# Designing a minibinder for hypoxanthine-guanine phosphoribosyltransferase

Target, hypoxanthine-guanine phosphoribosyltransferase from Chloroflexota: MHLLWAFEEVQAAIRQVAKSIDDLYSGDQAVNLVPVLTGAMPFCSGLAMELERLTPGKWCIAPVFVSTYLDDGLVREPMIEFPSKFNESIDPHSPVVIIDDLLDTGATMGHLVQEFKRGGFEEVAVCVLVDKPSARKIDLSPDFCGLVSDSDAWLVGYGMDTEKRYRALDGIYTLEQAPSQPDQKQLDFQIE

Starting binder: HRVRLSRRQIEYMRRLFDMFAEFIDDEDEAEEYLFDSEEFEEFFIVSAVLNVPSDGDDAVEYTYDEVRELFGDFLAEFAARQ

Co-folded model of the target and the binder:
């Protein structure tokens, strides 16, 4: 296991992402933050607290949950679950920033962006702690990212795991042993 | 299993709980999202540990049952403010 970013580097990245978001939306009265739970919780909690410190009262939190459903033999797709009060939590006339810990293939995030656009949101941005562009399968780039990994090595720490281990590491590490399949991603979400 | 939490880390967990509890309509939905998943409770702890430096001498060890009691207290406090 090799340390890629230490705690202080991750914390500085979160503060820089918060500053970038606050600057971009300085002309807006409200912004919807849509964390993709549960994986984004450590990143989103730090980011949201920083944003609230920068501009109190501007940030509407409206989380969604993403799970992998069992395929009956054809296609595995992520299922997006909206809590019952989601529509009351979101401001339909404000920008949306979808927040996740990692952007790898982009399949889940791409699906979410389309869902919000179909819902009538004109401004939909993508925010991630780590961008992993070598894993990308679709034409998508983050509008905000804290850190960029230039390899396809498996990442753990800061909420990211392998087999539910290593989430609480206070830095981000690469594993020497990749998953057995070259296109396998983080365990919480799989794309064939 | 035990976890060491400072007063500031517990306060962070409480603030984070309040932030996400606003979209909870009733006790059954709260139980589904916040209490029926051990993984979800773990993410609150991980979030506090990673976002609040443990630089004080006031950290106390909590058993798993004591952490669940903290979340029960958070829910009761949130409900009383409704």
């Amino acid at each position: 296991m090799h340390l890629l970013w230490a705690f202080e580097e991750v914390q500085a990245a979160i503060r820089q992402v918060a500053k970038s978001i606050d600057d971009l939306y300085s002309g807006d009265q409200a912004v919807n933050l849509v964390p993709v739970l549960t994986g984004a919780m450590p990143f989103c909690s730090g980011l949201a607290m920083e944003l609230e410190r920068l501009t109190p009262g501007k940030w509407c939190i409206a989380p969604v949950f993403v799970s992998t459903y069992l395929d009956d033999g054809l296609v595995r797709e992520p299922m997006i679950e909206f809590p019952s009060k989601f529509n009351e939590s979101i401001d339909p006339h404000s920008p949306v920033v979808i927040i996740d810990d990692l952007l790898d293939t982009g399949a889940t995030m791409g699906h979410l962006v389309q869902e919000f656009k179909r819902g009538g949101f004109e401004e939909v941005a993508v925010c991630v702690l780590v961008d992993k562009p070598s894993a990308r399968k679709i034409d998508l780039s983050p509008d905000f990212c804290g850190l960029v990994s230039d390899s396809d090595a498996w990442l753990v720490g800061y909420g990211m795991d392998t087999e539910k281990r290593y989430r609480a590491l206070d830095g981000i590490y690469t594993l020497e042993q990749a998953p057995s399949q070259p296109d396998q991603k983080q365990l919480d979400f799989q794309i064939e | 299993h035990r976890v060491r939490l400072s007063r500031r880390q517990i306060e962070y967990m409480r603030r984070l709980f309040d932030m996400f509890a606003e979209f909870i309509d009733d006790e059954d939905e709260a139980e589904e999202y916040l209490f029926d998943s051990e993984e979800f409770e773990e993410f609150f702890i991980v979030s506090a540990v990673l976002n609040v430096p443990s630089d004080g001498d006031d950290a106390v060890e909590y058993t798993y049952d004591e952490v669940r009691e903290l979340f029960g207290d958070f829910l009761a406090e949130f409900a009383a403010r409704q």

Every structure and binding outcome here is computed rather than measured.

## Helix 3 and the end of helix 1

Does the binder swap L50W enhance predicted binding? No, it is essentially unaltered. In helix 3, leucine rests against target Y158 and D170. Tryptophan keeps both, reaches target F7, V10 and G171, and hydrogen-bonds to the target's L169 backbone. The extra contact brings no clear gain, so the starting design remains the baseline.

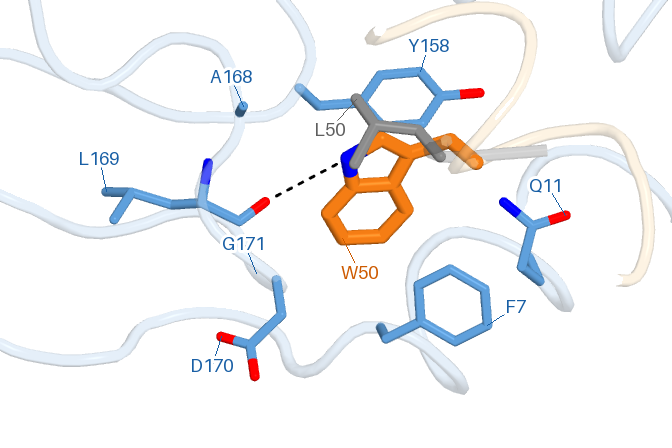
L50W near target F7, Y158 and D170, with the old side chain gray, the new one orange and target residues blue. These views use one predicted model apiece and draw its polar contacts as dashes; the text counts only contacts that most of the models share.

Is F23Q+E39D expected to keep, gain or lose binding? It is likely to gain, and becomes the baseline. F23, in helix 1, only leans on target P63. Glutamine adds packing on target P83 and hydrogen bonds to S89 and the I61 and K85 backbones. The shorter D39 keeps its salt bridges to target K164 and R167. Either swap could be responsible.

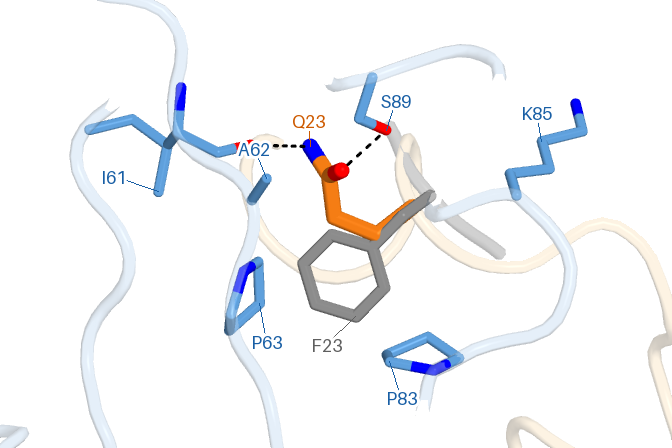
F23Q beside target I61, P63, K85 and S89.

Would Q23K+E29P disrupt binding? No, predicted binding looks undisturbed, and the baseline stands. Lysine still bonds to the target's I61 backbone but lets go of P83, K85 and S89. Proline, in helix 2, gives up glutamate's hydrogen bonds to target S84. These bonds seem dispensable, unless new packing by binder L16 and M19 on target M49 compensates.

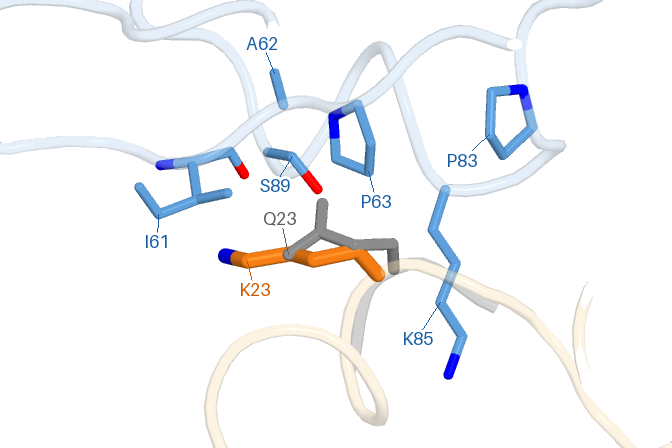
Q23K beside target I61, P63 and S89.

## Aromatic positions across the interface

Is Y12F+Y33F a predicted upgrade? Yes, and both swaps carry forward. Each removes a hydroxyl. In helix 1, F12 loses a hydrogen bond to target S45 but still covers S45 and M49; in helix 2, F33 stays against target F65. The contacts do not explain the gain, though less polar rings may be easier to bury.

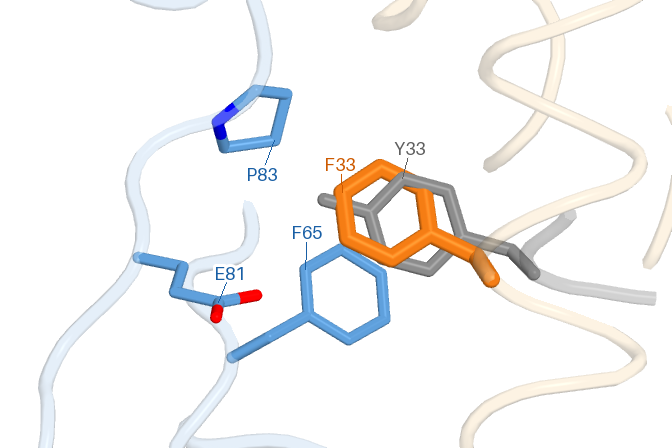
Y33F near target F65, E81 and P83.

Does I24F+E32R sort as a stronger binder, a weaker binder or no change? It is a stronger binder in the model, and the new baseline. Loop residue I24 only grazes the target, whereas phenylalanine settles against target F65 and P83. Position 32 makes no lasting contact with either charge. The added packing is a plausible cause, though it is not tested alone.

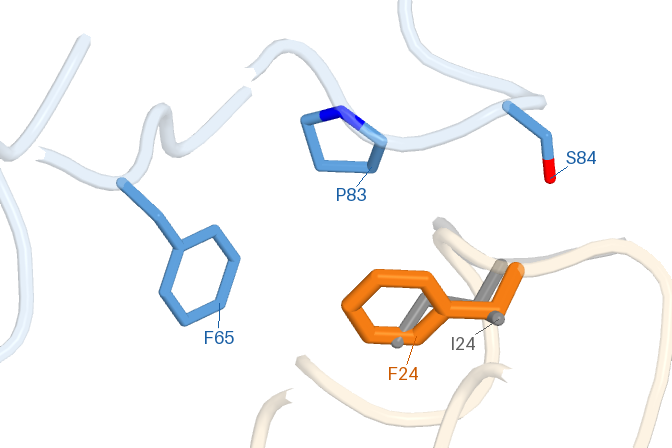
I24F beside target F65, P83 and S84.

In which direction does F40A push predicted binding? Upward, so alanine joins the baseline. This helix 3 phenylalanine touched the target in the starting design but by now has no stable contact, and neither does alanine. Elsewhere, binder R32 gains a salt bridge to target E81, and binder L16 meets target S45. Removing the bulk may let neighbours settle better.

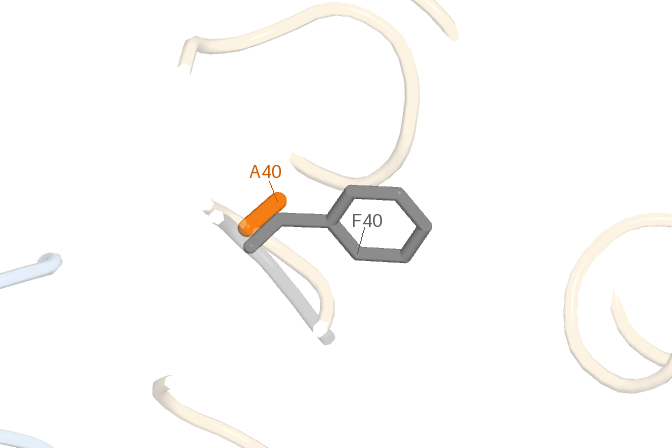
F40A, with no target residue close enough to draw.

## Charged and nonpolar contacts of the three helices

Does E42L+L50E enhance predicted binding? No, it is diminished, and the baseline stays. Leucine cannot replace the salt bridge from E42, in helix 3, to target R167. E50 keeps target Y158 but leaves D170, perhaps because two acids make poor neighbours. Either change could carry the cost.

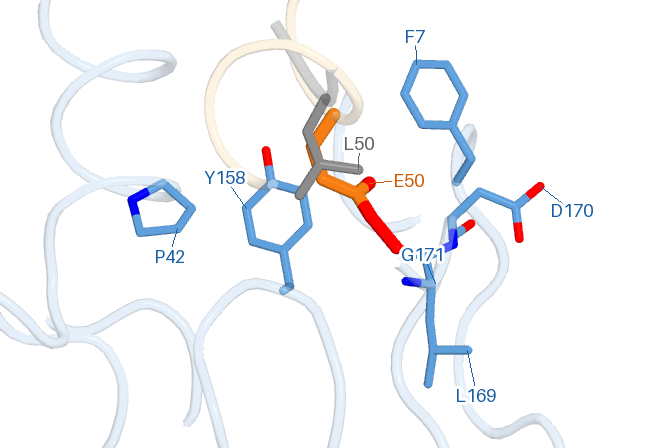
L50E near target F7, Y158 and D170.

Should Q23W+F43Y keep, gain or lose binding? It is likely to lose, and is set aside. Tryptophan retains most of glutamine's contacts but drops the bond to target S89. F43, in helix 3, lies across target T38, G39, M41, P42, G159 and R167; tyrosine loses G159 and adds a hydrogen bond to R167. Binder L16 and F20 also shed contacts, so the larger side chains may disturb the fit.

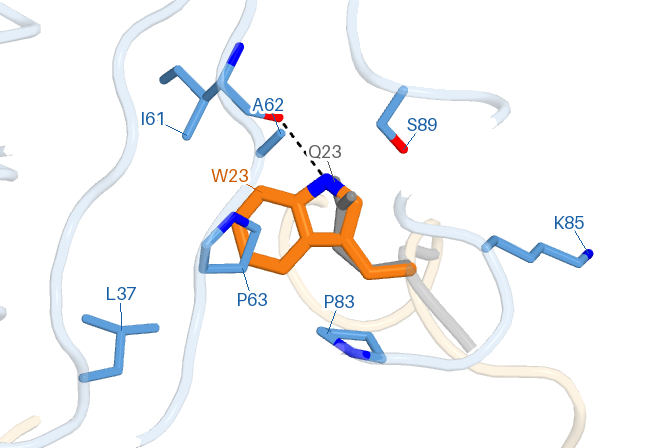
Q23W beside target I61, P63, P83 and S89.

Would F33I+E42R disrupt binding? Yes, the model says so, and neither swap is kept. Isoleucine holds target F65 but no longer reaches E81. Arginine replaces an acid paired with target R167 and merely brushes target K164. A positive charge probably suits this basic patch poorly.

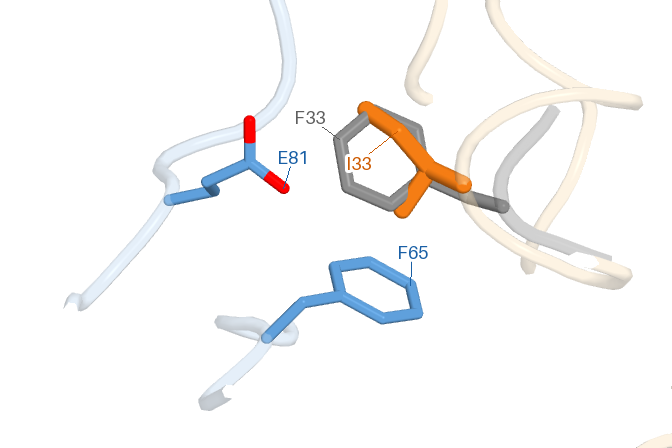
F33I beside target F65 and E81.

Is F12I+F44L an upgrade? No, it is a large predicted downgrade, leaving the baseline in place. Isoleucine loses target S45 and hardly reaches M49, while L44, in helix 3, still meets target M41 as phenylalanine did. Binder L16 also loses M41, and binder N51 its bond to S45. The missing ring at 12 is the more visible suspect, but the swaps are not separated.

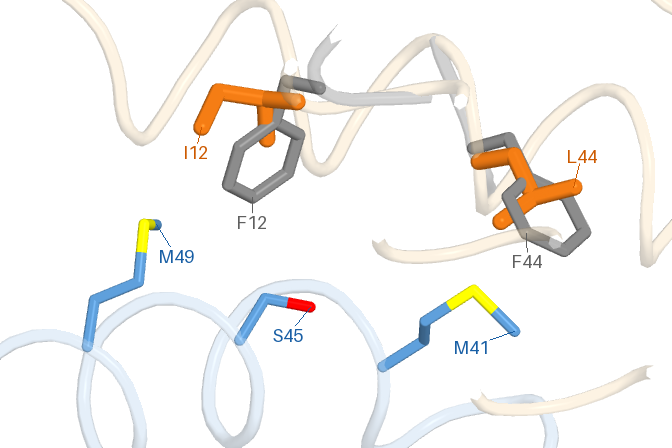
F12I+F44L near target M41, S45 and M49.

Which bin fits Q23F+F24A: stronger, weaker or no change? No change is predicted, so the baseline holds. Phenylalanine at 23 trades hydrogen bonds to target I61 and S89 for broader packing, while alanine abandons target F65 and P83. Binder F33 picks up P83, so nearby rings may make up for the lost one.

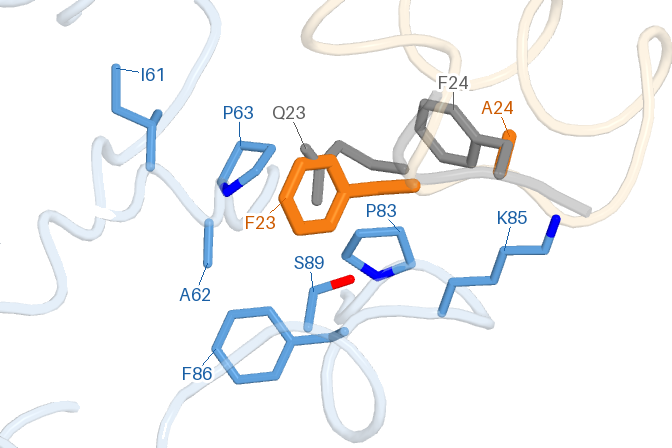
Q23F+F24A near target I61, P63, P83 and K85.

## The acidic stretch and its nonpolar neighbours

Which way does E29L+E38R push predicted binding? Far downward, and the variant is dropped. Leucine loses the bonds to target S84, and arginine breaks the salt bridge from loop residue E38 to target K164. Since the variant with E29P tolerated losing S84, the charge reversal seems the likelier cause, although binder F33 also slips off target F65.

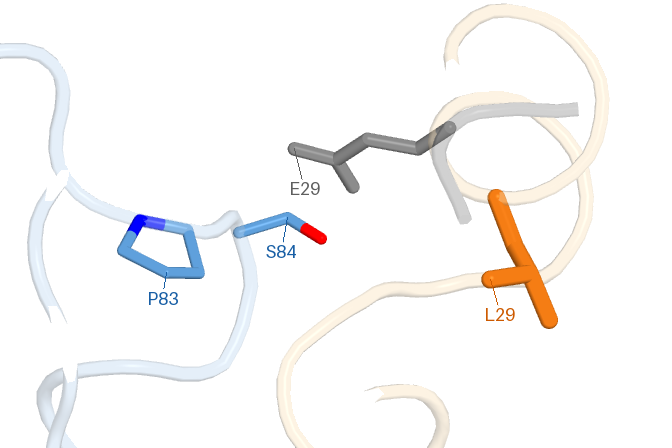
E29L near target P83 and S84.

Is predicted binding enhanced by F12M+E42R? No, it is diminished, and the baseline is unchanged. Flexible methionine keeps target M49 but loses S45, and R42 again forfeits the pairing with target R167. Both positions have featured in earlier setbacks, always alongside another swap, so the blame cannot be divided.

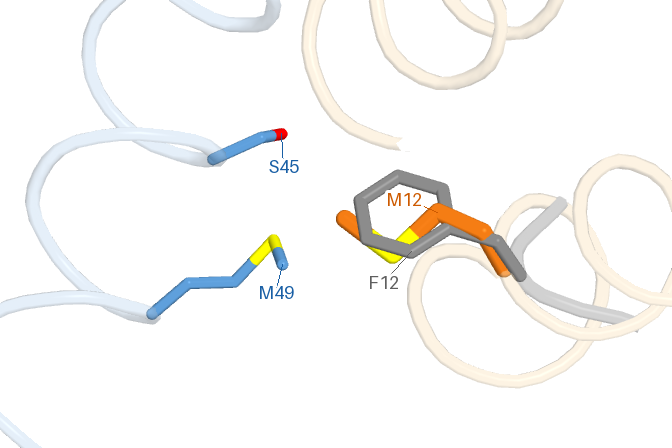
F12M beside target S45 and M49.

Is E29H+F43S expected to keep, gain or lose binding? It is likely to lose, so neither swap carries forward. Histidine only skims target S84. Serine bonds to the target's T38 backbone and touches M41, but leaves G39, P42, G159 and R167. A small polar group probably cannot replace a ring covering so much surface.

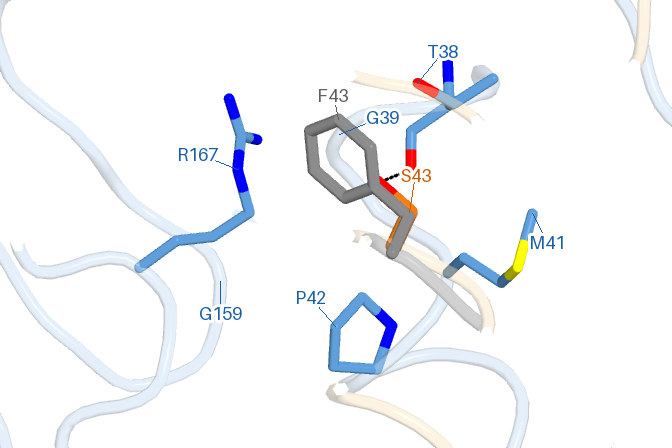
F43S near target T38, M41, P42 and R167.

Would E29D+F33Y disrupt binding? No, it looks undisturbed in the model, and the baseline remains. The shorter aspartate loses target S84, while tyrosine keeps the packing on target F65 and E81 and adds a hydrogen bond to E81. The effects may cancel, or both may be minor.

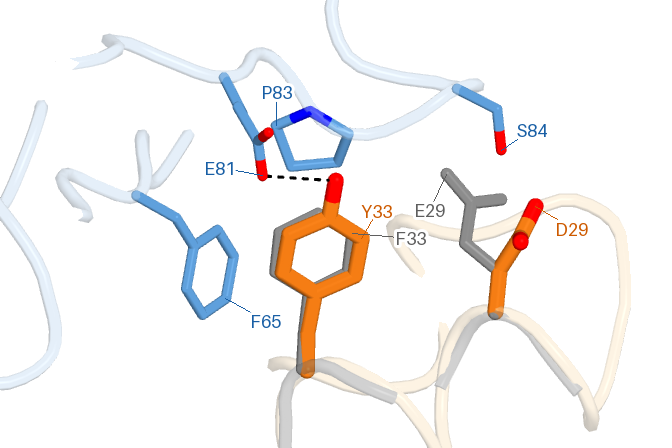
F33Y+E29D near target F65, E81 and S84.

## Helix 1, its loop and helix 3

Is F20N+F24L an upgrade? No, the prediction is a steep downgrade, and the baseline stays. F20, in helix 1, sits against nonpolar target L37, M41 and P63, which asparagine largely vacates. Leucine at 24 keeps target P83 but loses F65. Because even alanine at 24 was tolerated alongside Q23F, the loss of F20 probably matters more.

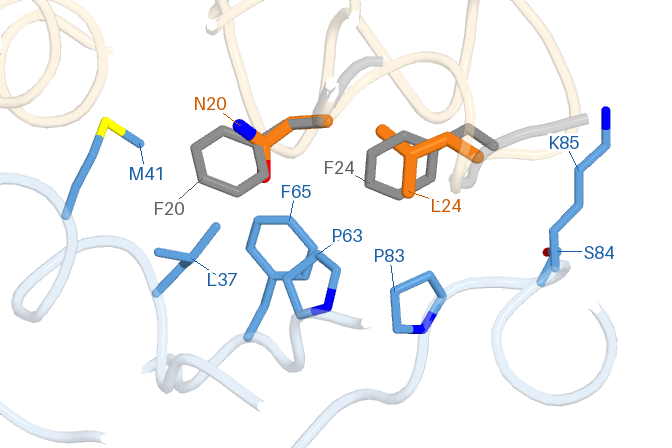
F24L+F20N near target L37, M41, P63 and F65.

Is Q23N+V46A stronger, weaker or no change? It is predicted to be stronger and becomes the baseline. Asparagine drops the bond to the target's I61 backbone but keeps P63, P83, K85 and S89. Alanine, in helix 3, leaves target R167 while staying on P42 and A168. Binder F20 gains target I61 and binder F33 gains P83, suggesting that the smaller pair allows a closer fit.

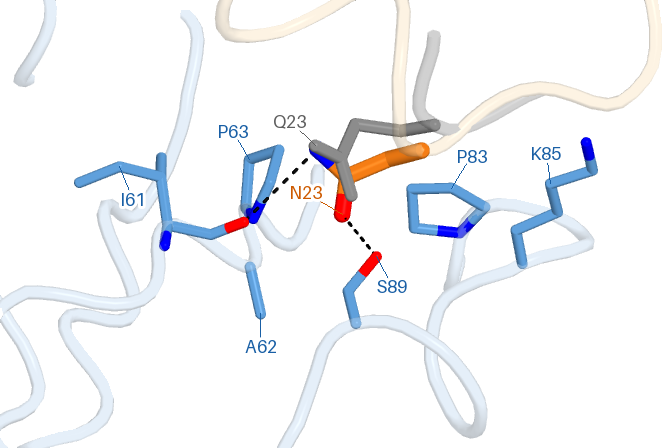
Q23N beside target P63, P83, K85 and S89.

## What the target wants

The best design carries Y12F+F23N+I24F+E32R+Y33F+E39D+F40A+V46A. It is predicted to bind far better than the start, with a confidently modelled interface.

Final binder: HRVRLSRRQIEFMRRLFDMFAENFDDEDEAERFLFDSEDAEEFFIASAVLNVPSDGDDAVEYTYDEVRELFGDFLAEFAARQ

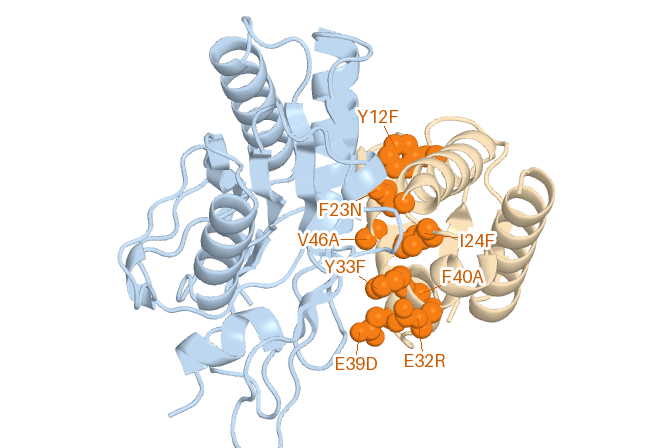
The final complex, with the target pale blue, the binder pale orange and side chains that differ from the start as orange spheres.

The predictions favor phenylalanine at binder position 12 over target S45, at 20 against L37, M41 and P63, and at 43 across T38, G39, M41 and P42. Binder rings at 24 and 33 suit target F65 and P83, with more latitude. Acids at binder 38, 39 and 42 complement target K164 and R167, and binder R32 pairs with target E81.

On the binder, the models also favor a small amide at 23, alanine at 40 and 46, and a nonpolar side chain at 50, where enlarging leucine adds nothing clear. The hydrogen bonds from position 29 appear negotiable. The changes to avoid are removing or reversing the charge at 38 or 42 and replacing the rings at 12, 20 or 43. Most of these preferences are inferred from paired swaps; only F40A shows a predicted gain on its own.